Side-chain choices for a nanobody against a bacterial four-helix bundle protein

How can a nanobody grip a surface that mixes flexible lysines, oily side chains and exposed backbone? This site on a bacterial four-helix bundle protein offers all three, across helices and loops. Covering nonpolar groups generally pays, but polar groups stripped of water need new partners.

Target sequence: MKKEISSFEDLVVFQKAYKLSLKLHKLTLSMPKEEQYGLASQIRQASKSICANIAEGFGKQSVSTAEFKRFILIAMGSADEMRVWLRYCFDLGYLNEKTWVDFRNNYQDIAKMLKGLHKSWS

Starting nanobody sequence: QLQLVESGGGLVQAGGSMRLSCAASGFTSDAIIGWHRQAPGKQRELVAKILRVGTDYDDSVKGRFTISRDNTKNTVYLQMNSLKVEDTAVYYCAAFDISLEDFYEYWGQGTQVTVSS

Predicted complex (target, then binder):
Amino acid sequence: MKKEISSFEDLVVFQKAYKLSLKLHKLTLSMPKEEQYGLASQIRQASKSICANIAEGFGKQSVSTAEFKRFILIAMGSADEMRVWLRYCFDLGYLNEKTWVDFRNNYQDIAKMLKGLHKSWS
Amino acid sequence: QLQLVESGGGLVQAGGSMRLSCAASGFTSDAIIGWHRQAPGKQRELVAKILRVGTDYDDSVKGRFTISRDNTKNTVYLQMNSLKVEDTAVYYCAAFDISLEDFYEYWGQGTQVTVSS
């Protein structure tokens, strides 16, 4: 049965991005103090930006398709940004390879979902 | 099966030493595993944690406590030296593993440490 979409919270891409952002928030709180104003802060900002921009774009969909699509592009940019930060997490030793690849693939999937949403919204 | 089992607590005289163990089944090397403690009437507080790279300690235990991990035994240790009466508490092992599908922090049942003067 098709699930009703009445809120940004019903979007699968939002649910996925939100769950990942919570996990990364907890990880970043445990990173070294040197990273708290650098890598950790960037990860928290980018991962949450995906969620916030999906929600804001969804709120504008009934008023302007162009505004909706603009916020989806911003969310896609933040998903791409997350793949950079996750590479740093692996190269600096904060994540093992399996975990890094899993998170990278998840953010690749988020970017693909957002691209599809951007294309199909009319 | 994810499981945290603490052991090694008991009664010790002030100035003594004790080693706590946390058997951490089902967690990966990405797990952040920590020791927390709760004295009667006080809030639970972080004592020490061990990450994939690095450790962190509460200021009240720096230089006296050492957290370490033996991955071959899936066990995390808290070596407690120069114990003070103020260290008396129930000590809990907790774990967060970012590689797992959920985002829950898992807790053991705790082990009592009593430091007598």

None of these binders has been made or assayed, so all structures and binding effects are predictions. Numbering runs sequentially along each chain and follows no antibody scheme. Every mutation is in the binder, whose recognition loops are CDR1, CDR2 and CDR3. Each trial modifies the best design so far, called the reference, and is compared with it.

1. Q: In CDR1, Asp30 lies against target Asn96 and Thr99, hydrogen bonding to both and to the Asn96 backbone. What does Asp30Ser do? A: It is disfavored by the calculation, and no reliable bound structure emerges. Serine may be too short to span these partners, and it lacks the charge.

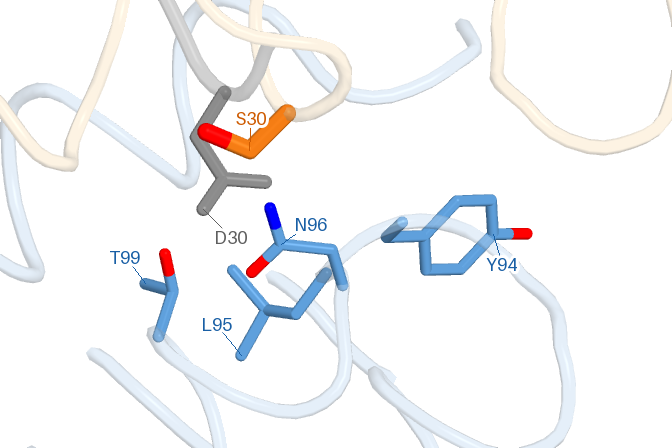
Asp30Ser beside target Asn96 and Thr99, with the old side chain in gray, the new one in orange and target residues in blue. Each close-up shows one of several predicted models, with close polar atoms joined by dashes; the text follows the consensus of the predictions, so the two can differ.

2. Q: How does Asp30Gln, with a longer polar side chain, fare at that same contact with target Asn96 and Thr99? A: The calculation disfavors it too, leaving the binder's placement uncertain. Polarity alone seems insufficient, and aspartate's particular reach or charge probably matters.

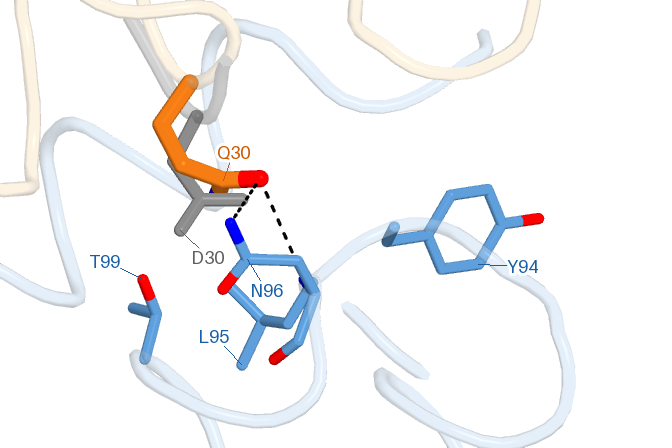
Asp30Gln with target Tyr94, Leu95, Asn96 and Thr99.

3. Q: Glu101 in CDR3 only grazes target Lys19 and Lys23. What follows from shortening it with Glu101Asp? A: The calculation is about indifferent, and the reference stays. Asp101 forms a salt bridge with target Lys19, while binder Arg52 gains packing against target Gly93 and binder Val53 leaves target Tyr94. These shifts may cancel, or an ion pair near water may be worth little.

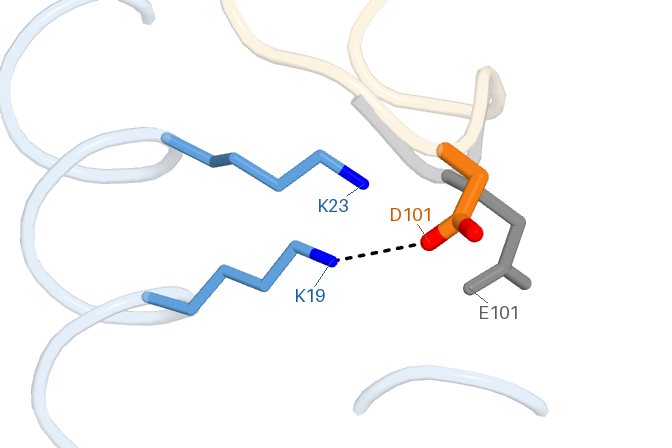
Glu101Asp with target Lys19 and Lys23.

4. Q: Asp56 in CDR2 has no lasting target contact, and Ser99 in CDR3 rests against target Thr99. What happens with Asp56Asn and Ser99Ala together? A: The pair is favored by the calculation and enters the reference. Asn56 hydrogen bonds to the backbone of target Ser30 and Met31, Ala99 hardly reaches target Thr99, and binder Lys49 stops packing against target Ser30. An amide can donate to backbone carbonyls as a carboxylate cannot, which may explain the gain, but neither mutation is tried alone.

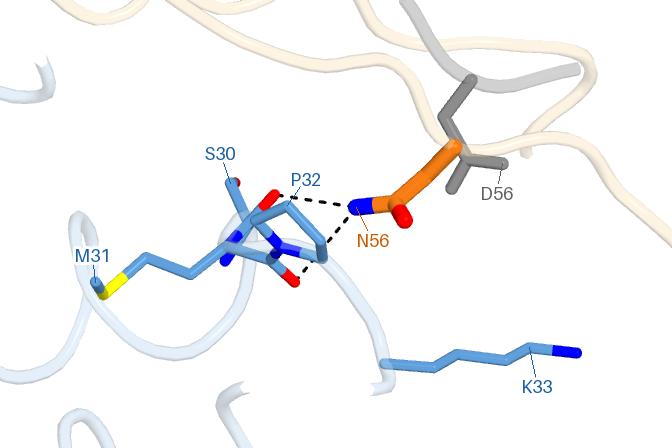
Asp56Asn with target Ser30, Met31, Pro32 and Lys33.

5. Q: Leu51 in CDR2 sits against target Ser30 and Met31. How is Leu51Gln received? A: It is strongly disfavored, and the model settles on no convincing complex. A likely reason is that a polar amide suits this packing position poorly.

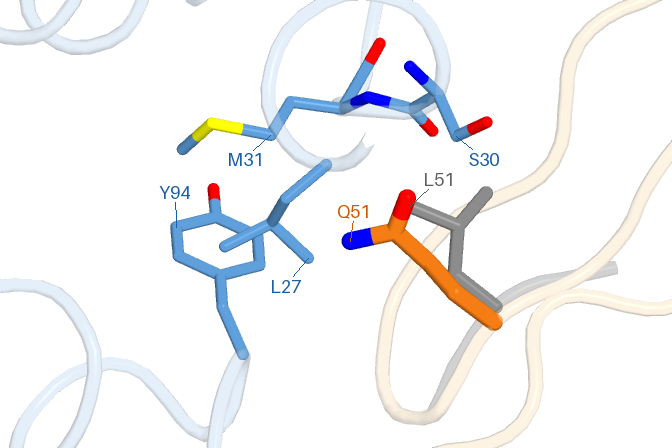
Leu51Gln with target Leu27, Ser30, Met31 and Tyr94.

6. Q: Ile98 in CDR3 touches target Lys23, Leu24, Leu27 and Phe103, and its backbone bonds to that lysine. Binder Glu101 now has a salt bridge and a backbone hydrogen bond with target Lys19. What comes of Ile98Pro with Glu101Asp? A: The calculation sees little difference, so neither is kept. Pro98 retains the backbone bond but packs only against target Phe103, and Asp101 retains the salt bridge. New contacts, from binder Phe96 to target Leu27 and binder Ala99 to target Thr99, may offset the lost packing.

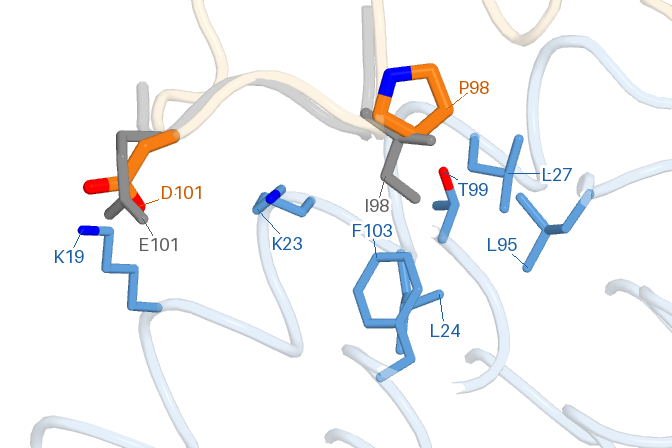
Ile98Pro and Glu101Asp with target residues including Lys19, Lys23, Leu27 and Phe103.

7. Q: Asp30 bonds to target Asn96 and Thr99, while Ile98 nestles among target Lys23, Leu24, Leu27 and Phe103. What about Asp30Leu plus Ile98Trp? A: The calculation strongly disfavors the combination and gives no dependable pose. Leucine's side chain cannot hydrogen bond, and tryptophan may crowd the helices, but their effects cannot be separated here.

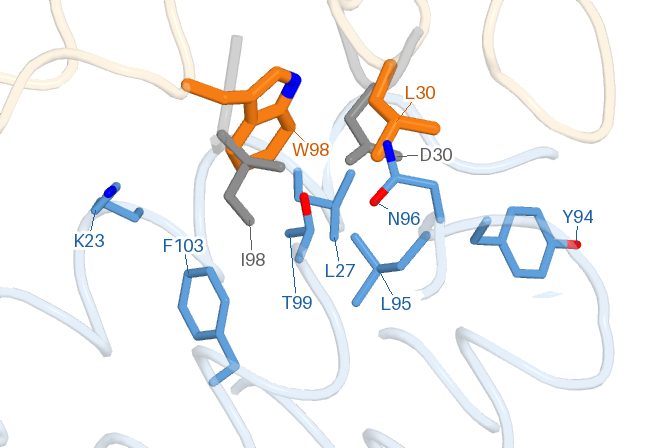
Ile98Trp and Asp30Leu laid onto the earlier design's pose, near target Lys23, Leu27, Asn96, Thr99 and Phe103.

8. Q: Ser29 in CDR1 hydrogen bonds to target Asn96. Where does Ser29Met lead? A: This mutation is disfavored. Methionine finds no steady partner on the target, so the binder apparently gives up a polar contact and receives no packing in return.

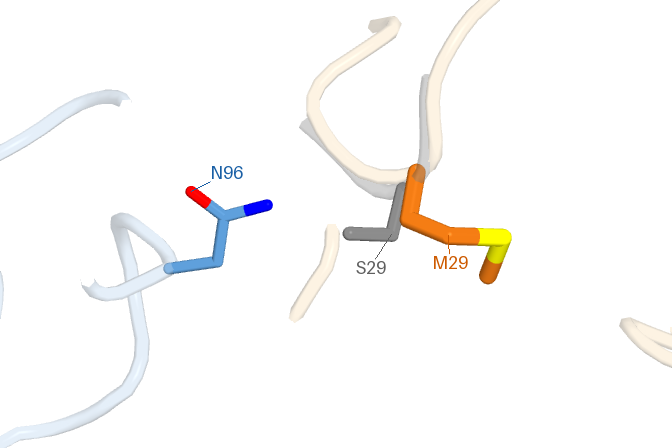
Ser29Met with target Asn96.

9. Q: Leu100 in CDR3 bonds to target Lys23 through its backbone. What is the effect of removing the side chain with Leu100Gly? A: The calculation disfavors it. The backbone bond survives, so the contacts do not explain the result. Glycine may make the loop more flexible and costlier to hold in shape.

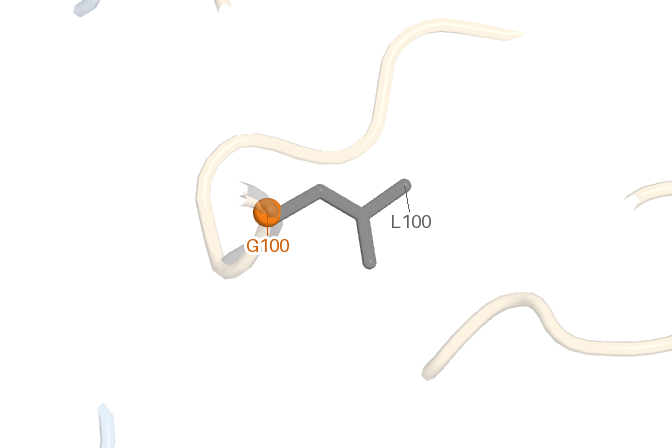
Leu100Gly, with no target residue near enough to be drawn.

10. Q: And what does glycine do as Asp30Gly, replacing the side chain that bonds to target Asn96 and Thr99? A: It is heavily disfavored, with no trustworthy placement of the binder. Serine and glutamine at least offer polar side chains, whereas glycine offers none and may also loosen CDR1.

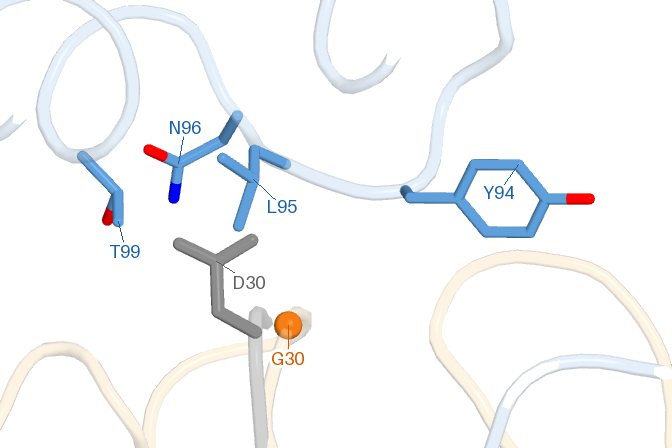
Asp30Gly laid onto the earlier design's pose, near target Asn96 and Thr99.

11. Q: Ser29 still has its hydrogen bond to target Asn96. How does Ser29Asp compare? A: The calculation favors it, and it joins the reference. Asp29 bonds to the same residue, so the contacts alone do not account for the gain. A carboxylate may be the stronger acceptor, and a preference for short polar groups would also fit the methionine result.

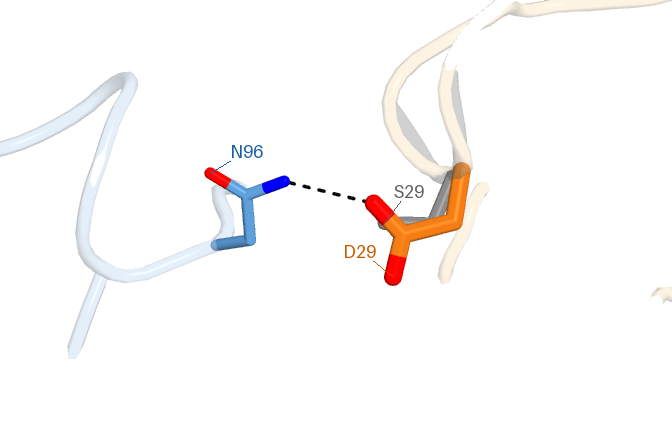
Ser29Asp with target Asn96.

12. Q: Asp29 bonds to target Asn96, and Leu51 leans on target Ser30. What results from Asp29Ser with Leu51Ile? A: Together they are strongly disfavored. Ser29 keeps the bond, Ile51 touches target Ser30 and Tyr94, and binder Lys49 regains packing against that serine. However, binder Ile98 loses target Leu24, and binder Glu101 loses its salt bridge with target Lys19. Undoing the previous gain presumably explains part of the drop, and isoleucine's branching near the backbone may add to it by shifting the binder.

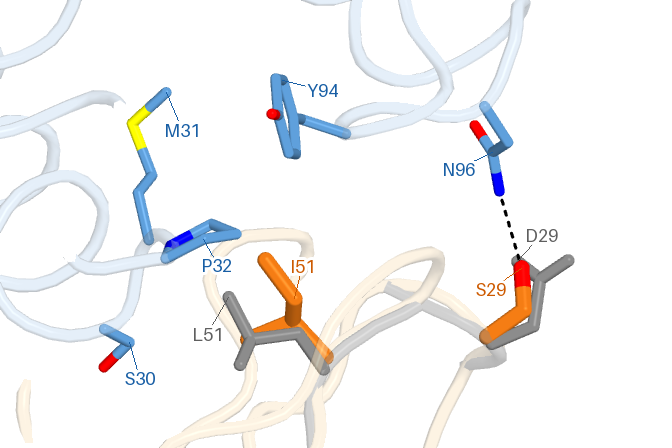
Leu51Ile and Asp29Ser with target Ser30, Met31, Pro32, Tyr94 and Asn96.

13. Q: Arg52 in CDR2 bonds to the backbone of target Gly93 and lies along target Leu95 and Asn96. What does Arg52Asn bring? A: It is favored by the calculation and carried forward. Asn52 packs against target Tyr94 and hydrogen bonds to its backbone. Binder Ile32 moves from target Leu27 to Lys26, while binder Leu51 and Lys49 gain packing against target Leu27 and Ser30, respectively. Binder Asp29 loses its bond to target Asn96, and binder Asp30 its contact with target Leu95. The compact amide may let CDR2 seat more comfortably.

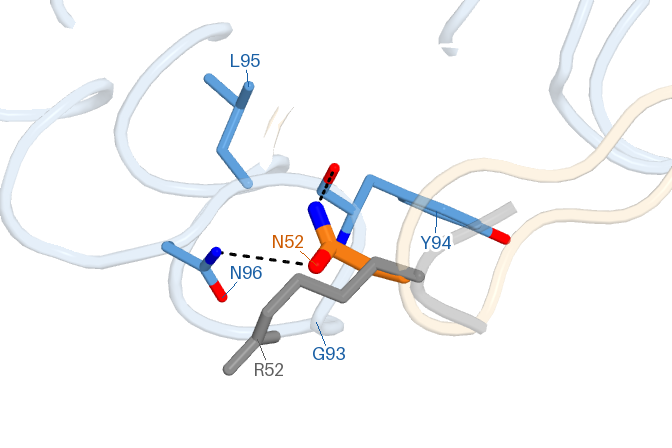
Arg52Asn with target Gly93, Tyr94, Leu95 and Asn96.

14. Q: Leu51 now meets target Leu27. How does the calculation treat Leu51His? A: It strongly disfavors the mutation, and no clear binding arrangement appears. A flat, polar ring probably fits poorly against a leucine. With the glutamine and isoleucine variants, this suggests that both nonpolar character and shape count here.

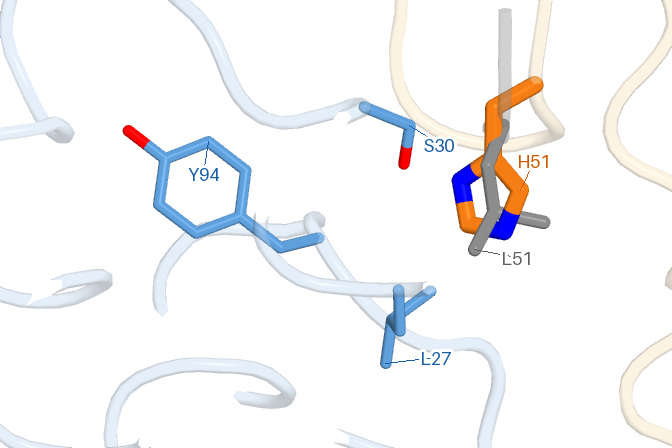
Leu51His with target Leu27, Ser30 and Tyr94.

15. Q: Thr55 in CDR2 shares a backbone-to-backbone hydrogen bond with target Ser30. What happens on making Thr55Tyr? A: The variant is disfavored by a wide margin and cannot be placed reliably. Backbone pairing requires close approach, which a large ring may obstruct.

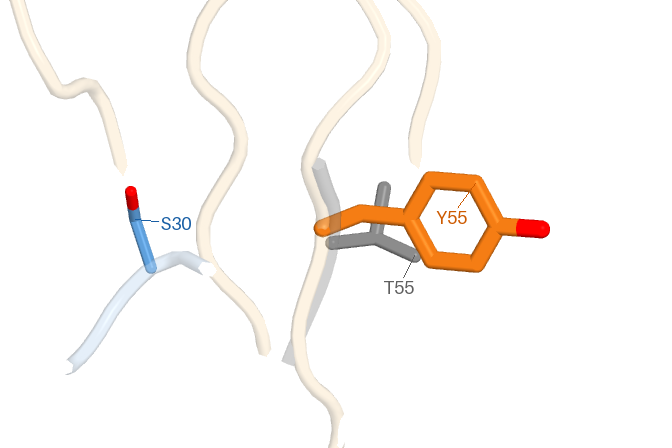
Thr55Tyr with target Ser30.

16. Q: Asp29 now just brushes target Asn96, while Val53 in CDR2 covers target Gly93 and Tyr94. What is the verdict on Asp29Ser with Val53Gly? A: The calculation heavily disfavors the pair, leaving the complex ill defined. Losing valine's packing and loosening the loop are plausible causes, though the accompanying mutation may contribute.

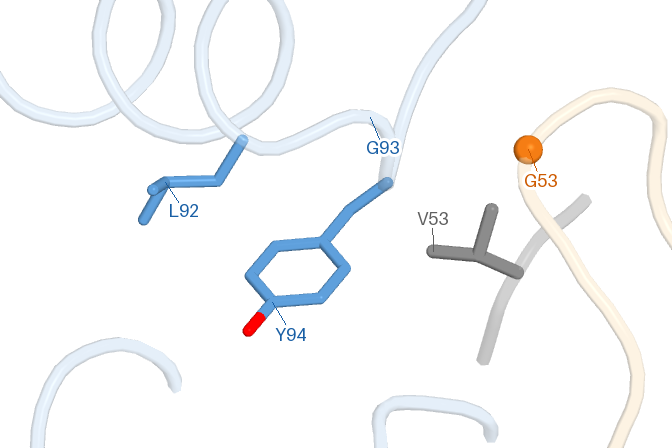
Val53Gly with target Leu92, Gly93 and Tyr94.

17. Q: Asn52 touches target Tyr94 and bonds to its backbone. How does Asn52Trp fare? A: It is strongly disfavored, and no credible pose results. The position accommodates flexible arginine and prefers small asparagine, so a broad, rigid indole probably lacks room.

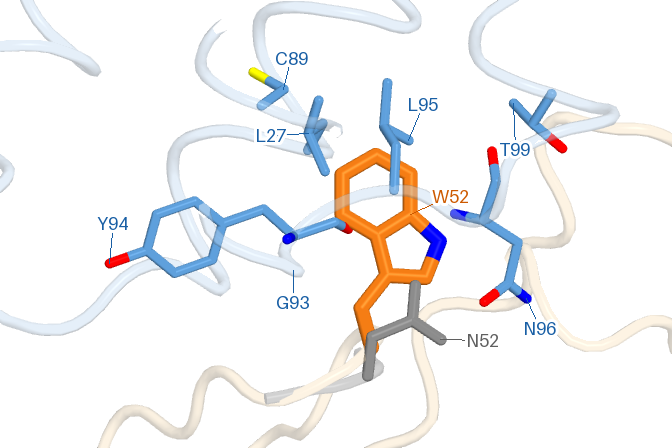
Asn52Trp laid onto the earlier design's pose, near target Leu27, Gly93, Tyr94, Leu95 and Asn96.

18. Q: Ile32 in CDR1 rests against target Lys26. What does Ile32Trp do? A: The calculation strongly disfavors it and leaves the binding geometry unresolved. The added bulk may hold the binder away from the target helix.

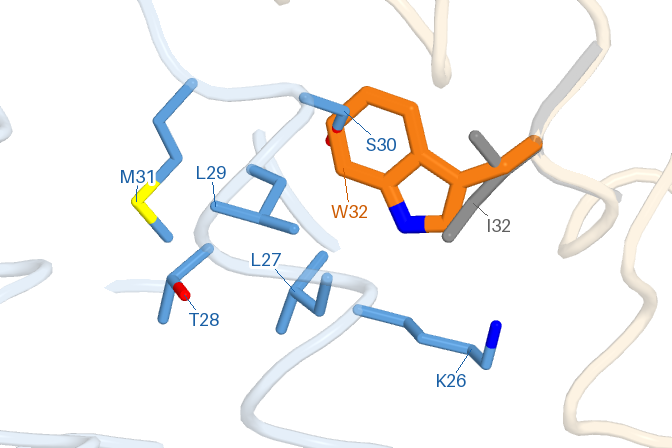
Ile32Trp laid onto the earlier design's pose, near target Lys26, Leu27 and Ser30.

The best design overall is the reference from trial 13, carrying Ser29Asp, Arg52Asn, Asp56Asn and Ser99Ala. The calculation strongly favors it over the start, although confidence in its predicted interface is moderate.

Final nanobody sequence: QLQLVESGGGLVQAGGSMRLSCAASGFTDDAIIGWHRQAPGKQRELVAKILNVGTNYDDSVKGRFTISRDNTKNTVYLQMNSLKVEDTAVYYCAAFDIALEDFYEYWGQGTQVTVSS

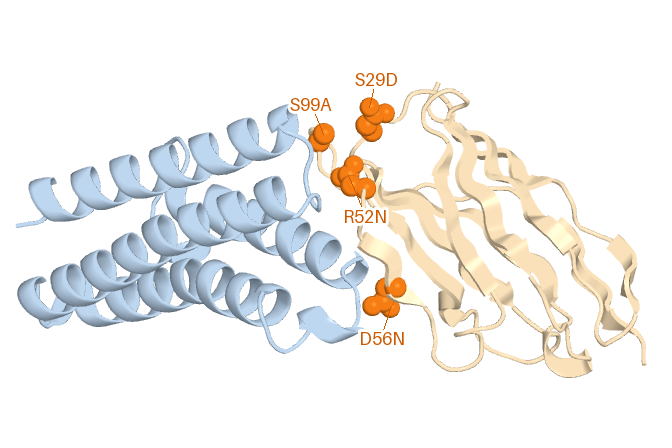
The whole final complex, with the target in pale blue, the binder in pale orange and side chains that differ from the start as orange spheres.

What, then, does this target want from a binder? The predictions favor short polar side chains along its loops: binder Asp30 for target Asn96 and Thr99, and binder Asn52 for the backbone of target Tyr94. Binder Asn56 reaches the backbone of target Met31, though its benefit is seen only together with Ala99. Aspartate is also favored at binder position 29, even though its hydrogen bond is absent from the final model.

For packing, the predictions favor moderately sized aliphatic groups: binder Ile32 against target Lys26, binder Leu51 against target Leu27, and probably binder Val53 over target Gly93 and Tyr94. In CDR3, Ile98 meets target Leu27, Thr99 and Phe103, while the backbones of binder Ile98 and Leu100 hold target Lys23. The final model also has binder Phe96 and Phe103 on the helix around target Lys26, and binder Asp59 paired with target Lys33, but no trial varies these positions.

The predictions argue against large aromatic rings at binder positions 32, 52 and 55, polar replacements for Leu51, methionine at 29, glycine at 100, and every tried substitute for Asp30.